Side-chain swaps in a minibinder against a Desulfovibrio DUF3168 protein

This site on the DUF3168 domain-containing protein from Desulfovibrio posed a mixed chemical problem. A binder had to cover nonpolar side chains, meet loops with exposed backbone groups, and sit beside positively charged arginines. Every structure and binding effect below came from a prediction model and is at best a reasonable guess, with nothing measured.

Target sequence: MILELLTELEVFLQQALATVPLPSPERGAGELAPARVFLGAIPRTTEEHKAFPCAVLRWQKGEDTEEDSSETVDILLGVYSPAGLDIAETWIAVLVGRLRRLLLEHRCLGKWEMELPLTSAKPDPEKQQERFHIATISTQWRRTLPSDPVMEA

Starting binder, 80 residues: SEKLKEFIEEYEDDLGEEITERLEELLKEMEKSGDKGKIKKIKNKMIVLIFEFYDDEERNGNSDKSSEIYKKGMSILLNL

Predicted starting complex, target first:
């Protein structure tokens, strides 16, 4: 169940972020790249800063009742500002605003419906680097569990 | 900068009167300023304007032209 939700979210984010290429430390000045989407964490074979711009999907918790299933998934967004521009704060704010709007417009992913409130936050200032900013969007999802789930197939 | 002026002129019909006027005002303000901090804030405002234009146009189904404008505008602003 959680893997199904994470897969739906990954596809959604890949599509949403593909249309908003952003500055990348691996590219030259003025060159843009779409954010990469990772499940759980940035792979150990990738230097962390080279993974920017990125989105990381992190499952936080889940609960099943007799009638429904609920899951909490955080979307960690990372953006990069080229040297001399100092615009990471602007980029992260703009990207968060866009993703929140898209999530509110597309509240259903497969059999999952997103619950409100939809929240976002930045980490403590001591965790923000000058050219590398992160933010988190916290999402909660619910699906109904029918008494005979074979009808869903 | 000369590239930013050319960008605004090239796309003014697509950007519309309101956004074009706001960008032109910001460009004039940037050209008057000698303060790097002020110039940086003005660049940020231009970035927001172009992104908001792109986001609005994409929602209205006008994605091809607005994507071109976004990519070109951002490339110029990132190189100032």
């Amino acid at each position: 169940m959680i893997l199904e939700l994470l897969t739906e979210l990954e596809v959604f984010l890949q599509q949403a972020l593909a249309t908003v290429p952003l500055p990348s430390p691996e590219r030259g000045a003025g060159e843009l790249a779409p954010a990469r989407v990772f499940l759980g964490a940035i792979p150990r074979t990738t230097e962390e800063h080279k993974a920017f711009p990125c989105a990381v999907l992190r499952w936080q918790k889940g609960e099943d009742t007799e009638e429904d299933s609920s899951e909490t998934v955080d979307i960690l967004l990372g953006v990069y500002s080229p040297a001399g521009l100092d615009i990471a704060e602007t980029w992260i704010a703009v990207l968060v605003g866009r993703l929140r709007r898209l999530l509110l417009e597309h509240r259903c992913l497969g059999k999952w419906e997103m619950e409100l409130p939809l929240t976002s936050a930045k980490p403590d200032p001591e965790k923000q680097q000058e050219r590398f900013h992160i933010a988190t969007i916290s999402t909660q999802w619910r699906r109904t569990l029918p008494s005979d789930p074979v009808m869903e197939a | 900068s000369e590239k930013l002026k050319e960008f605004i002129e090239e796309y003014e019909d697509d950007l519309g009167e309101e956004i074009t006027e706001r960008l032109e005002e910001l460009l004039k303000e940037m050209e008057k300023s000698g303060d790097k901090g002020k110039i940086k804030k003005i660049k940020n405002k231009m970035i927001v304007l172009i992104f908001e234009f792109y986001d609005d146009e994409e929602r209205n189904g006008n994605s091809d032209k607005s994507s071109e404008i976004y990519k070109k505008g951002m490339s110029i602003l990132l190189n100032l």

The binder met the target through helices 3 and 4. On helix 3, I47 and F51 covered target V20, I87, W91 and V94, while D55 and E58 faced target R98 and R101. Helix 4 lay mainly along the target loop carrying P21, P23, A29 and G30. Each mutant was built on and compared with the working design, meaning the best one so far. Residues belong to the binder unless marked as the target's.

1. The predicted binding outcome for F51Q/S75E, compared with the starting design, was a loss. F51 had rested against target V20 and V94, and S75 had grazed target G30. The mutant could not be placed reliably on the target, so there were no new contacts to read. A polar amide may have suited the valine patch poorly, but the new charge at 75 could also have contributed.

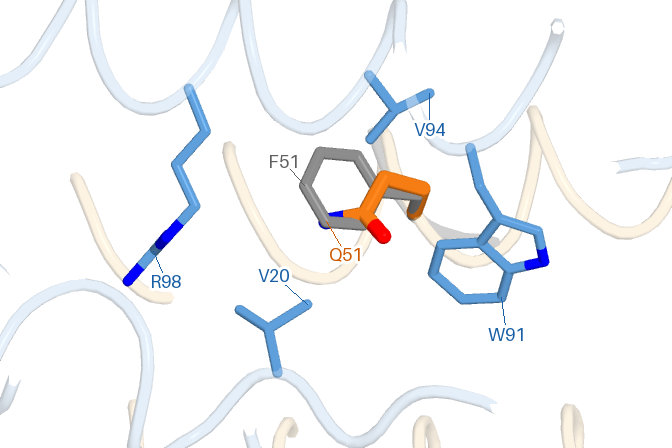
F51Q is shown near target V20, W91, V94 and R98, with the old side chain gray, the new one orange and target residues blue. Each close-up shows one of several predicted models, with close polar atoms joined by dashes; the discussion ignores those that don't recur across predictions.

2. The R59Y mutant was evaluated, and the computed verdict was inconsequential. On helix 3, R59 had touched target R101 despite their like charges. Tyrosine kept the contact without the charge and also reached target E105, but this brought no clear benefit, and R59 stayed.

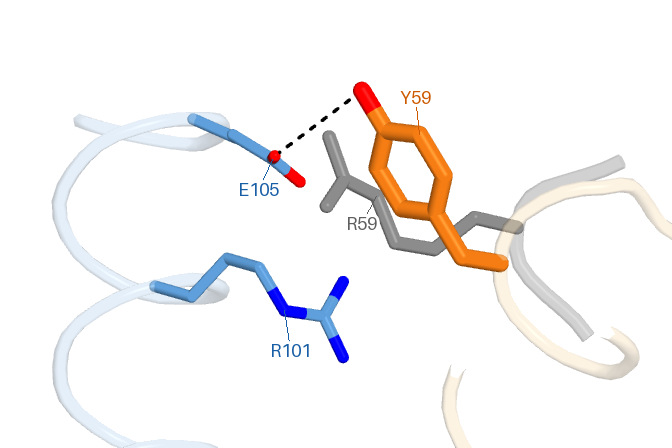
R59Y is shown beside target R101 and E105.

3. In this binder, I47A/F51I/N79T was predicted to boost binding greatly, and it became the working design. Position 47 moved from target I87 and W91 to L85 and I87. I51 left target V20 and covered T90, W91 and V94, while T79 kept the contact with target A29. K43 gained a hydrogen bond to the target G84 backbone, although D55 lost its salt bridge to target R101. Smaller nonpolar side chains may have let helix 3 settle closer, but no swap was tested alone.

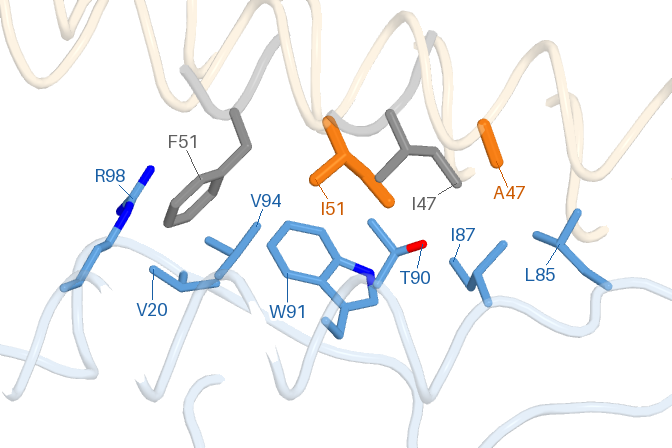
F51I and I47A are shown among target V20, L85, I87, T90, W91 and V94.

4. S63A/K71Q counted as a predicted winner for binding and was carried forward. Position 63, on helix 4, had no lasting target contact before or after. Q71 kept lysine's contact with target P21 and added L32, and E58 gained a salt bridge to target R101. A neutral amide may have suited this nonpolar loop better, or alanine may have steadied the helix.

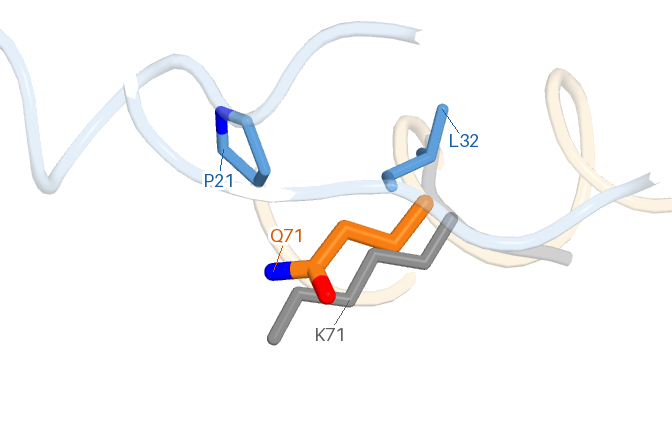
K71Q is shown with target P21 and L32.

5. The I19T/V48A mutant looked like a large step backward in the prediction and was dropped. Position 19, on helix 2, made no stable target contact in either form. V48 had leaned on target T90, which alanine hardly reached, and both N44 and A47 lost target I87. Trimming the valine may have loosened the interface, while threonine may have disturbed the binder's own packing.

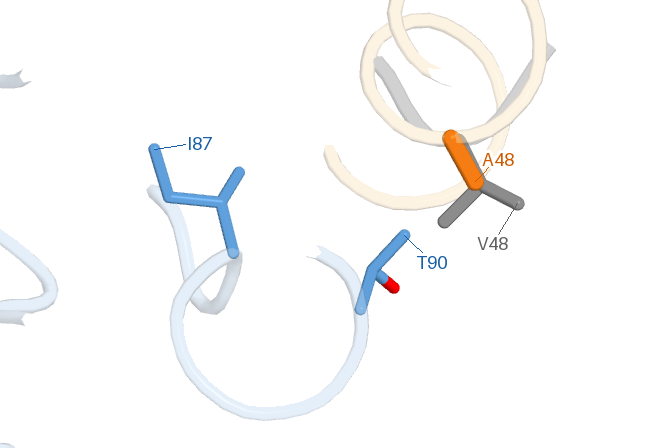
V48A is shown near target I87 and T90.

6. Against the working design, the modelled outcome for N44V/A47V/T79L was a large loss. N44 had hydrogen-bonded to the target D86 backbone, which valine's side chain could not do, and V44 only brushed target I87 and T90. V47 lost alanine's contacts with target L85 and I87, while L79 added target G30. The branched valines may have kept helix 3 from seating against the loop.

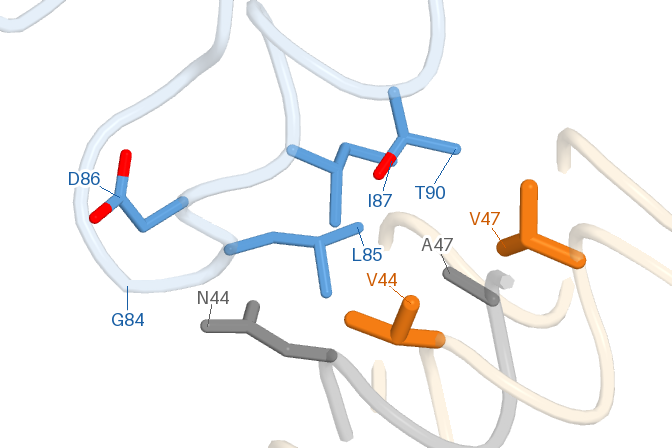
N44V and A47V are shown with target G84, L85, D86, I87 and T90.

7. For A47L/Y70I, the computed verdict was detrimental. L47 touched target L85 and I87, as alanine had. On helix 4, Y70 had hydrogen-bonded to target W91 and the P21 backbone, whereas isoleucine offered those residues only nonpolar contact. K43 also lost its bond to target G84. Either the missing hydroxyl or the added bulk at 47 could have been responsible.

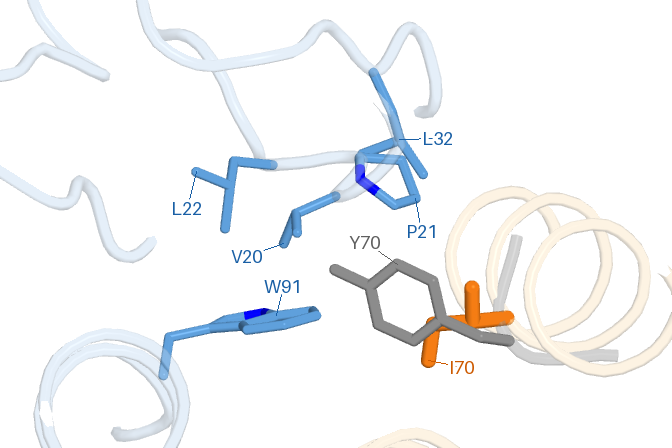
Y70I is shown among target V20, P21, L22, L32 and W91.

8. In this binder, Y54N/E58F boosted predicted binding, and both swaps were kept. The smaller N54 preserved tyrosine's hydrogen bond to the target T19 backbone. F58 gave up salt bridges to target R98 and R101 and lay against R98 and L102. D55 regained target R101, and S67 gained a bond to the target T19 backbone. Removing the ring at 54 may have made room for S67, while phenylalanine could cover nonpolar surface beside the arginines.

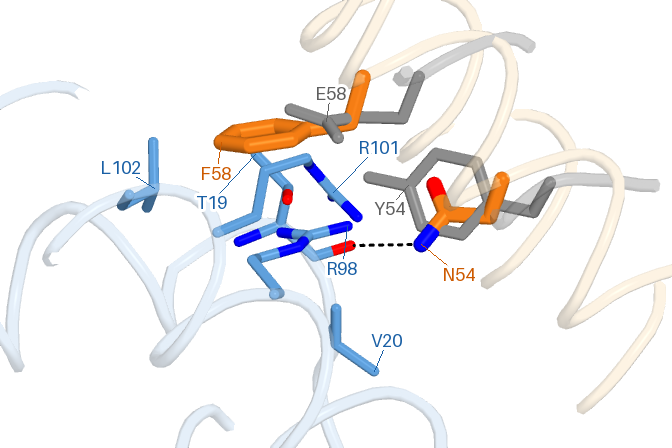
E58F and Y54N are shown with target T19, V20, R98, R101 and L102.

9. K40R/D55N counted as neutral for predicted binding and was not kept. R40 exchanged lysine's hydrogen bond to the target A83 backbone for contact with target G84. N55 still touched target V94 but lost the salt bridges to R98 and R101, which suggested that they were dispensable in this combination.

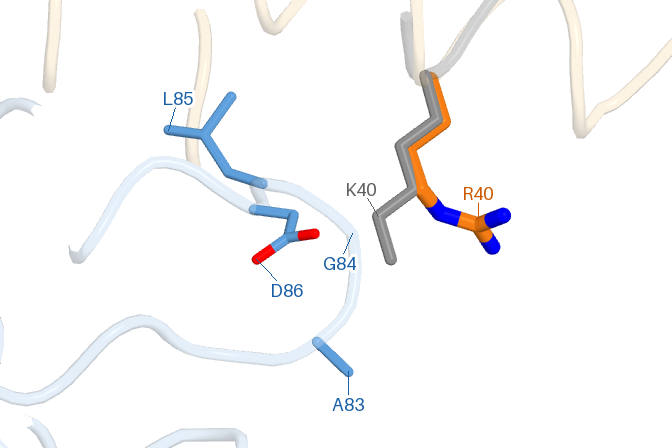
K40R is shown beside target A83, G84, L85 and D86.

10. As modelled, the A47I/Y70V mutant looked like a step backward. V70 touched target P21 and W91 without tyrosine's hydrogen bonds. I47 retained target L85 and I87, but K40 and K43 lost their bonds to the target backbone at A83 and G84. As in mutant 7, the effect of enlarging 47 could not be separated from that of removing Y70.

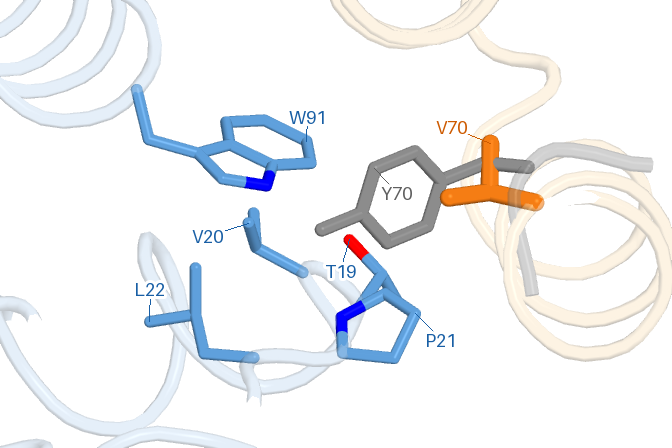
Y70V is shown among target T19, V20, P21, L22 and W91.

11. The predicted outcome for R59Q, relative to the working design, was a wash. Glutamine stayed against target R101 and removed the like-charge pairing, while K40 lost its bond to target A83. The repulsion at 59 appeared to cost little, and arginine remained.

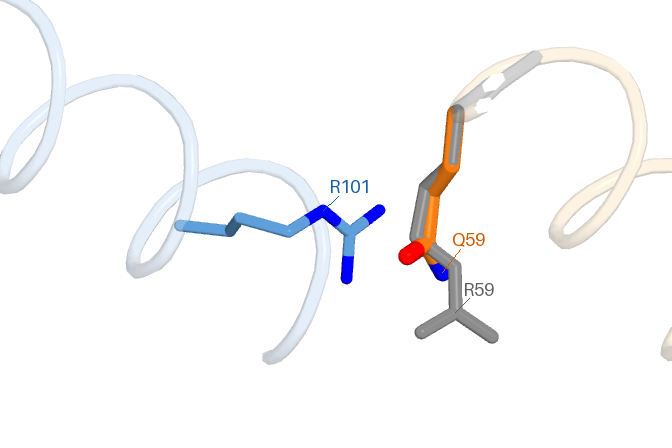
R59Q is shown next to target R101.

12. The computed verdict on D55R/F58L was inconsequential. R55 kept target V94 but forfeited the salt bridges. L58 touched target T19 and R98 in place of R98 and L102, and S67 lost its hold on target T19. The contacts did not explain why a charge reversal was tolerated, and neither swap was kept.

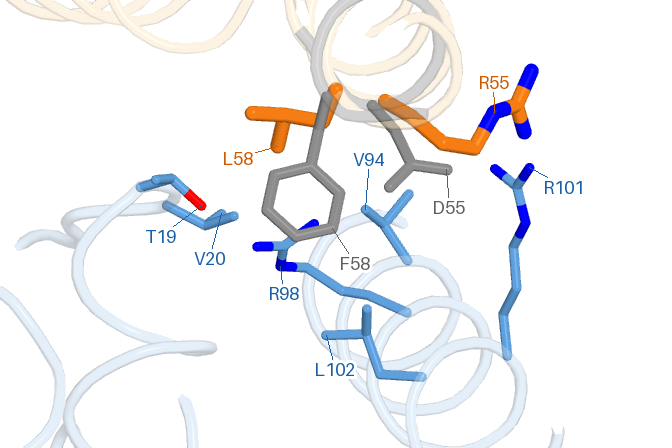
F58L and D55R are shown with target T19, V94, R98, R101 and L102.

13. In this binder, N44S did not appreciably alter predicted binding, so N44 stayed. Serine kept the hydrogen bond to the target D86 backbone but lost the packing against D86 and I87. K43's bond to target G84 and A47's contact with target L85 also went. A small polar side chain seemed to be enough here.

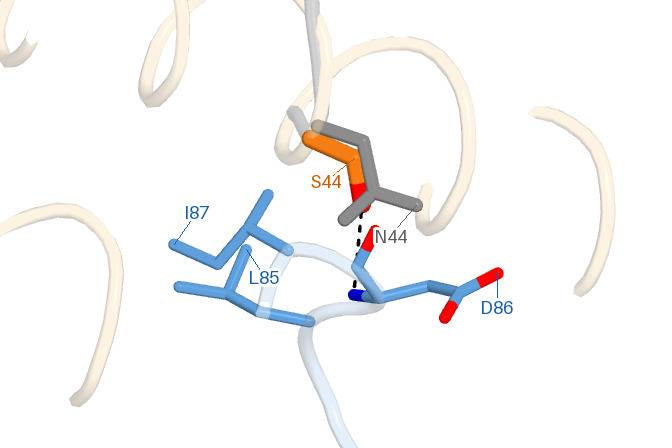
N44S is shown beside target L85, D86 and I87.

14. D55E came out as a predicted winner for binding and entered the working design. Glutamate kept the contact with target V94 and the salt bridge to R98, but not the bridge to R101. Farther along helix 3, K40 gained contact with target D86. The longer side chain may have reached target R98 with less strain, though the contacts alone did not explain the gain.

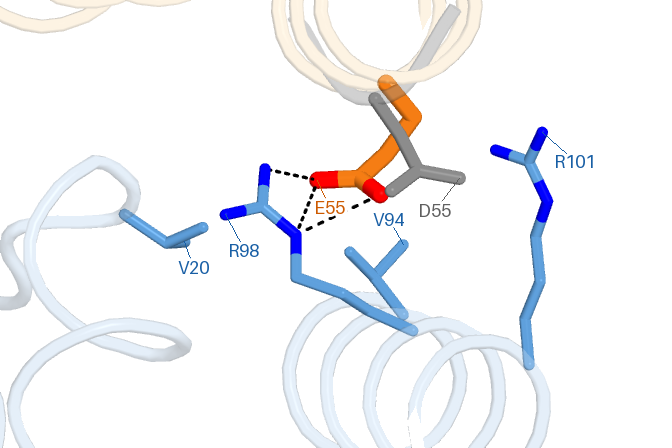
D55E is shown with target V20, V94, R98 and R101.

15. The E24R/R59Q mutant looked like a wash in the model and was set aside. Position 24, on helix 2, had no persistent target contact with either charge. Q59 replaced arginine against target R101, and relieving that repulsion again made little difference.

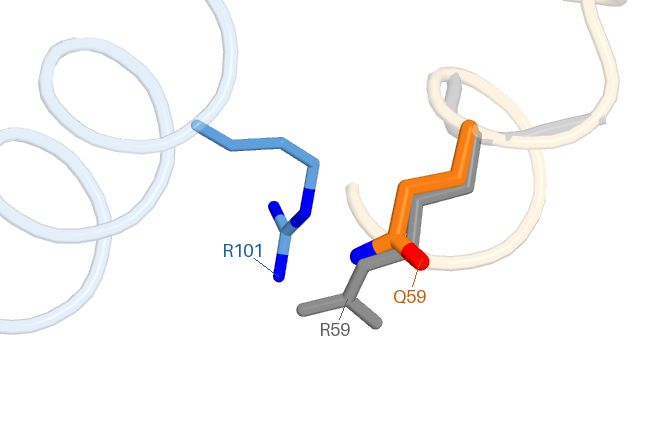
R59Q is shown with target R101.

16. Compared with the working design, the expected binding outcome for K43M/N44Y/F58E was a wash, and it was not adopted. M43 and Y44 lost the bonds to the target backbone at G84 and D86, and K40 also left that loop. Methionine only skimmed target L85, but tyrosine kept target I87 and hydrogen-bonded to T90. E58 traded target L102 for a salt bridge to R101. The new contacts may have offset the losses.

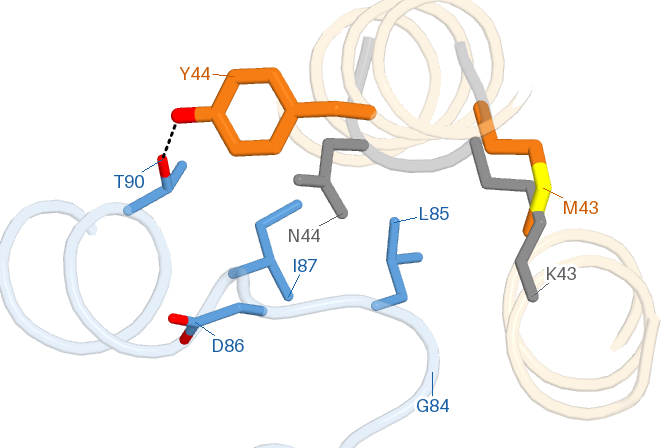
N44Y and K43M are shown with target G84, L85, D86, I87 and T90.

17. For N54K/E55D/R59E, the computed verdict was strongly detrimental. K54 kept the bond to the target T19 backbone but put a positive charge near target R98. D55 retained target V94 and R98, while E59 lost steady contact with the target. S67 lost target T19, and Q71 lost target L32. Repulsion or crowding from lysine was a plausible cause, alongside reversal of the favorable D55E swap.

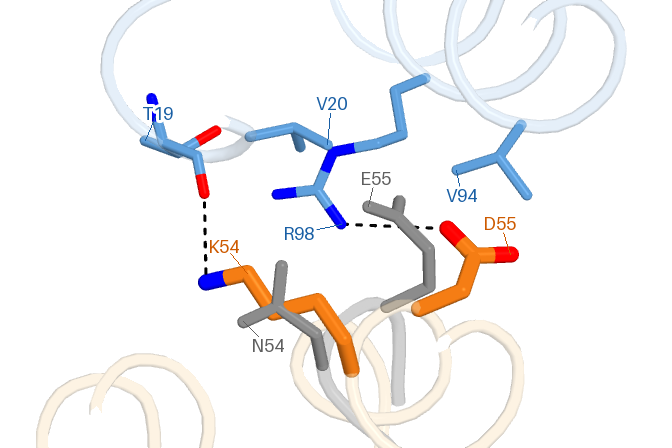
E55D and N54K are shown among target T19, V20, V94 and R98.

The best design overall was mutant 14, which carried I47A/F51I/Y54N/D55E/E58F/S63A/K71Q/N79T. It was predicted to bind far better than the start, with a confidently modelled interface.

Final sequence: SEKLKEFIEEYEDDLGEEITERLEELLKEMEKSGDKGKIKKIKNKMAVLIIEFNEDEFRNGNADKSSEIYQKGMSILLTL

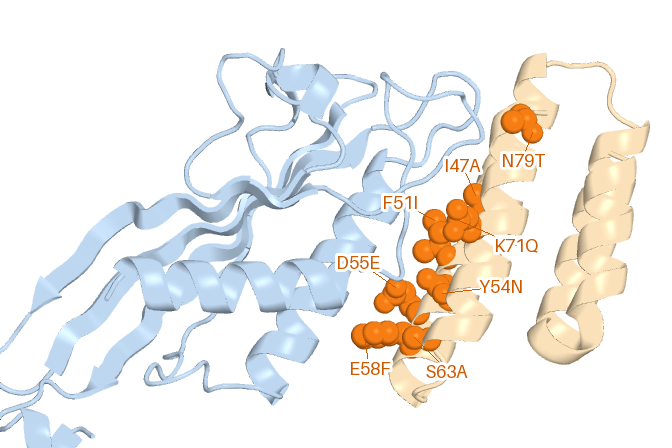
The whole final complex is shown with the target pale blue, the binder pale orange and the side chains that differ from the start as orange spheres.

The predictions favored a compact nonpolar center on helix 3, with A47, V48 and I51 over target L85, I87, T90, W91 and V94. Beside it, K40, K43 and N44 bonded to the target backbone from A83 to D86, though those bonds could be traded, and the tolerated residues at 44 could all hydrogen-bond. Toward the target arginines, the preferred set was a small neutral N54, glutamate at 55 and F58, with 58 and 59 accepting varied chemistry. On helix 4, Y70 bonded to target P21 and W91, with S67, Q71, M74 and L78 covering the adjoining loop. Only D55E was isolated as a gain. The changes to avoid, all inferred from combined swaps, were more bulk at 47, less at 48, valine at 44, a polar residue at 51, a positive charge at 54 and an aliphatic replacement for Y70.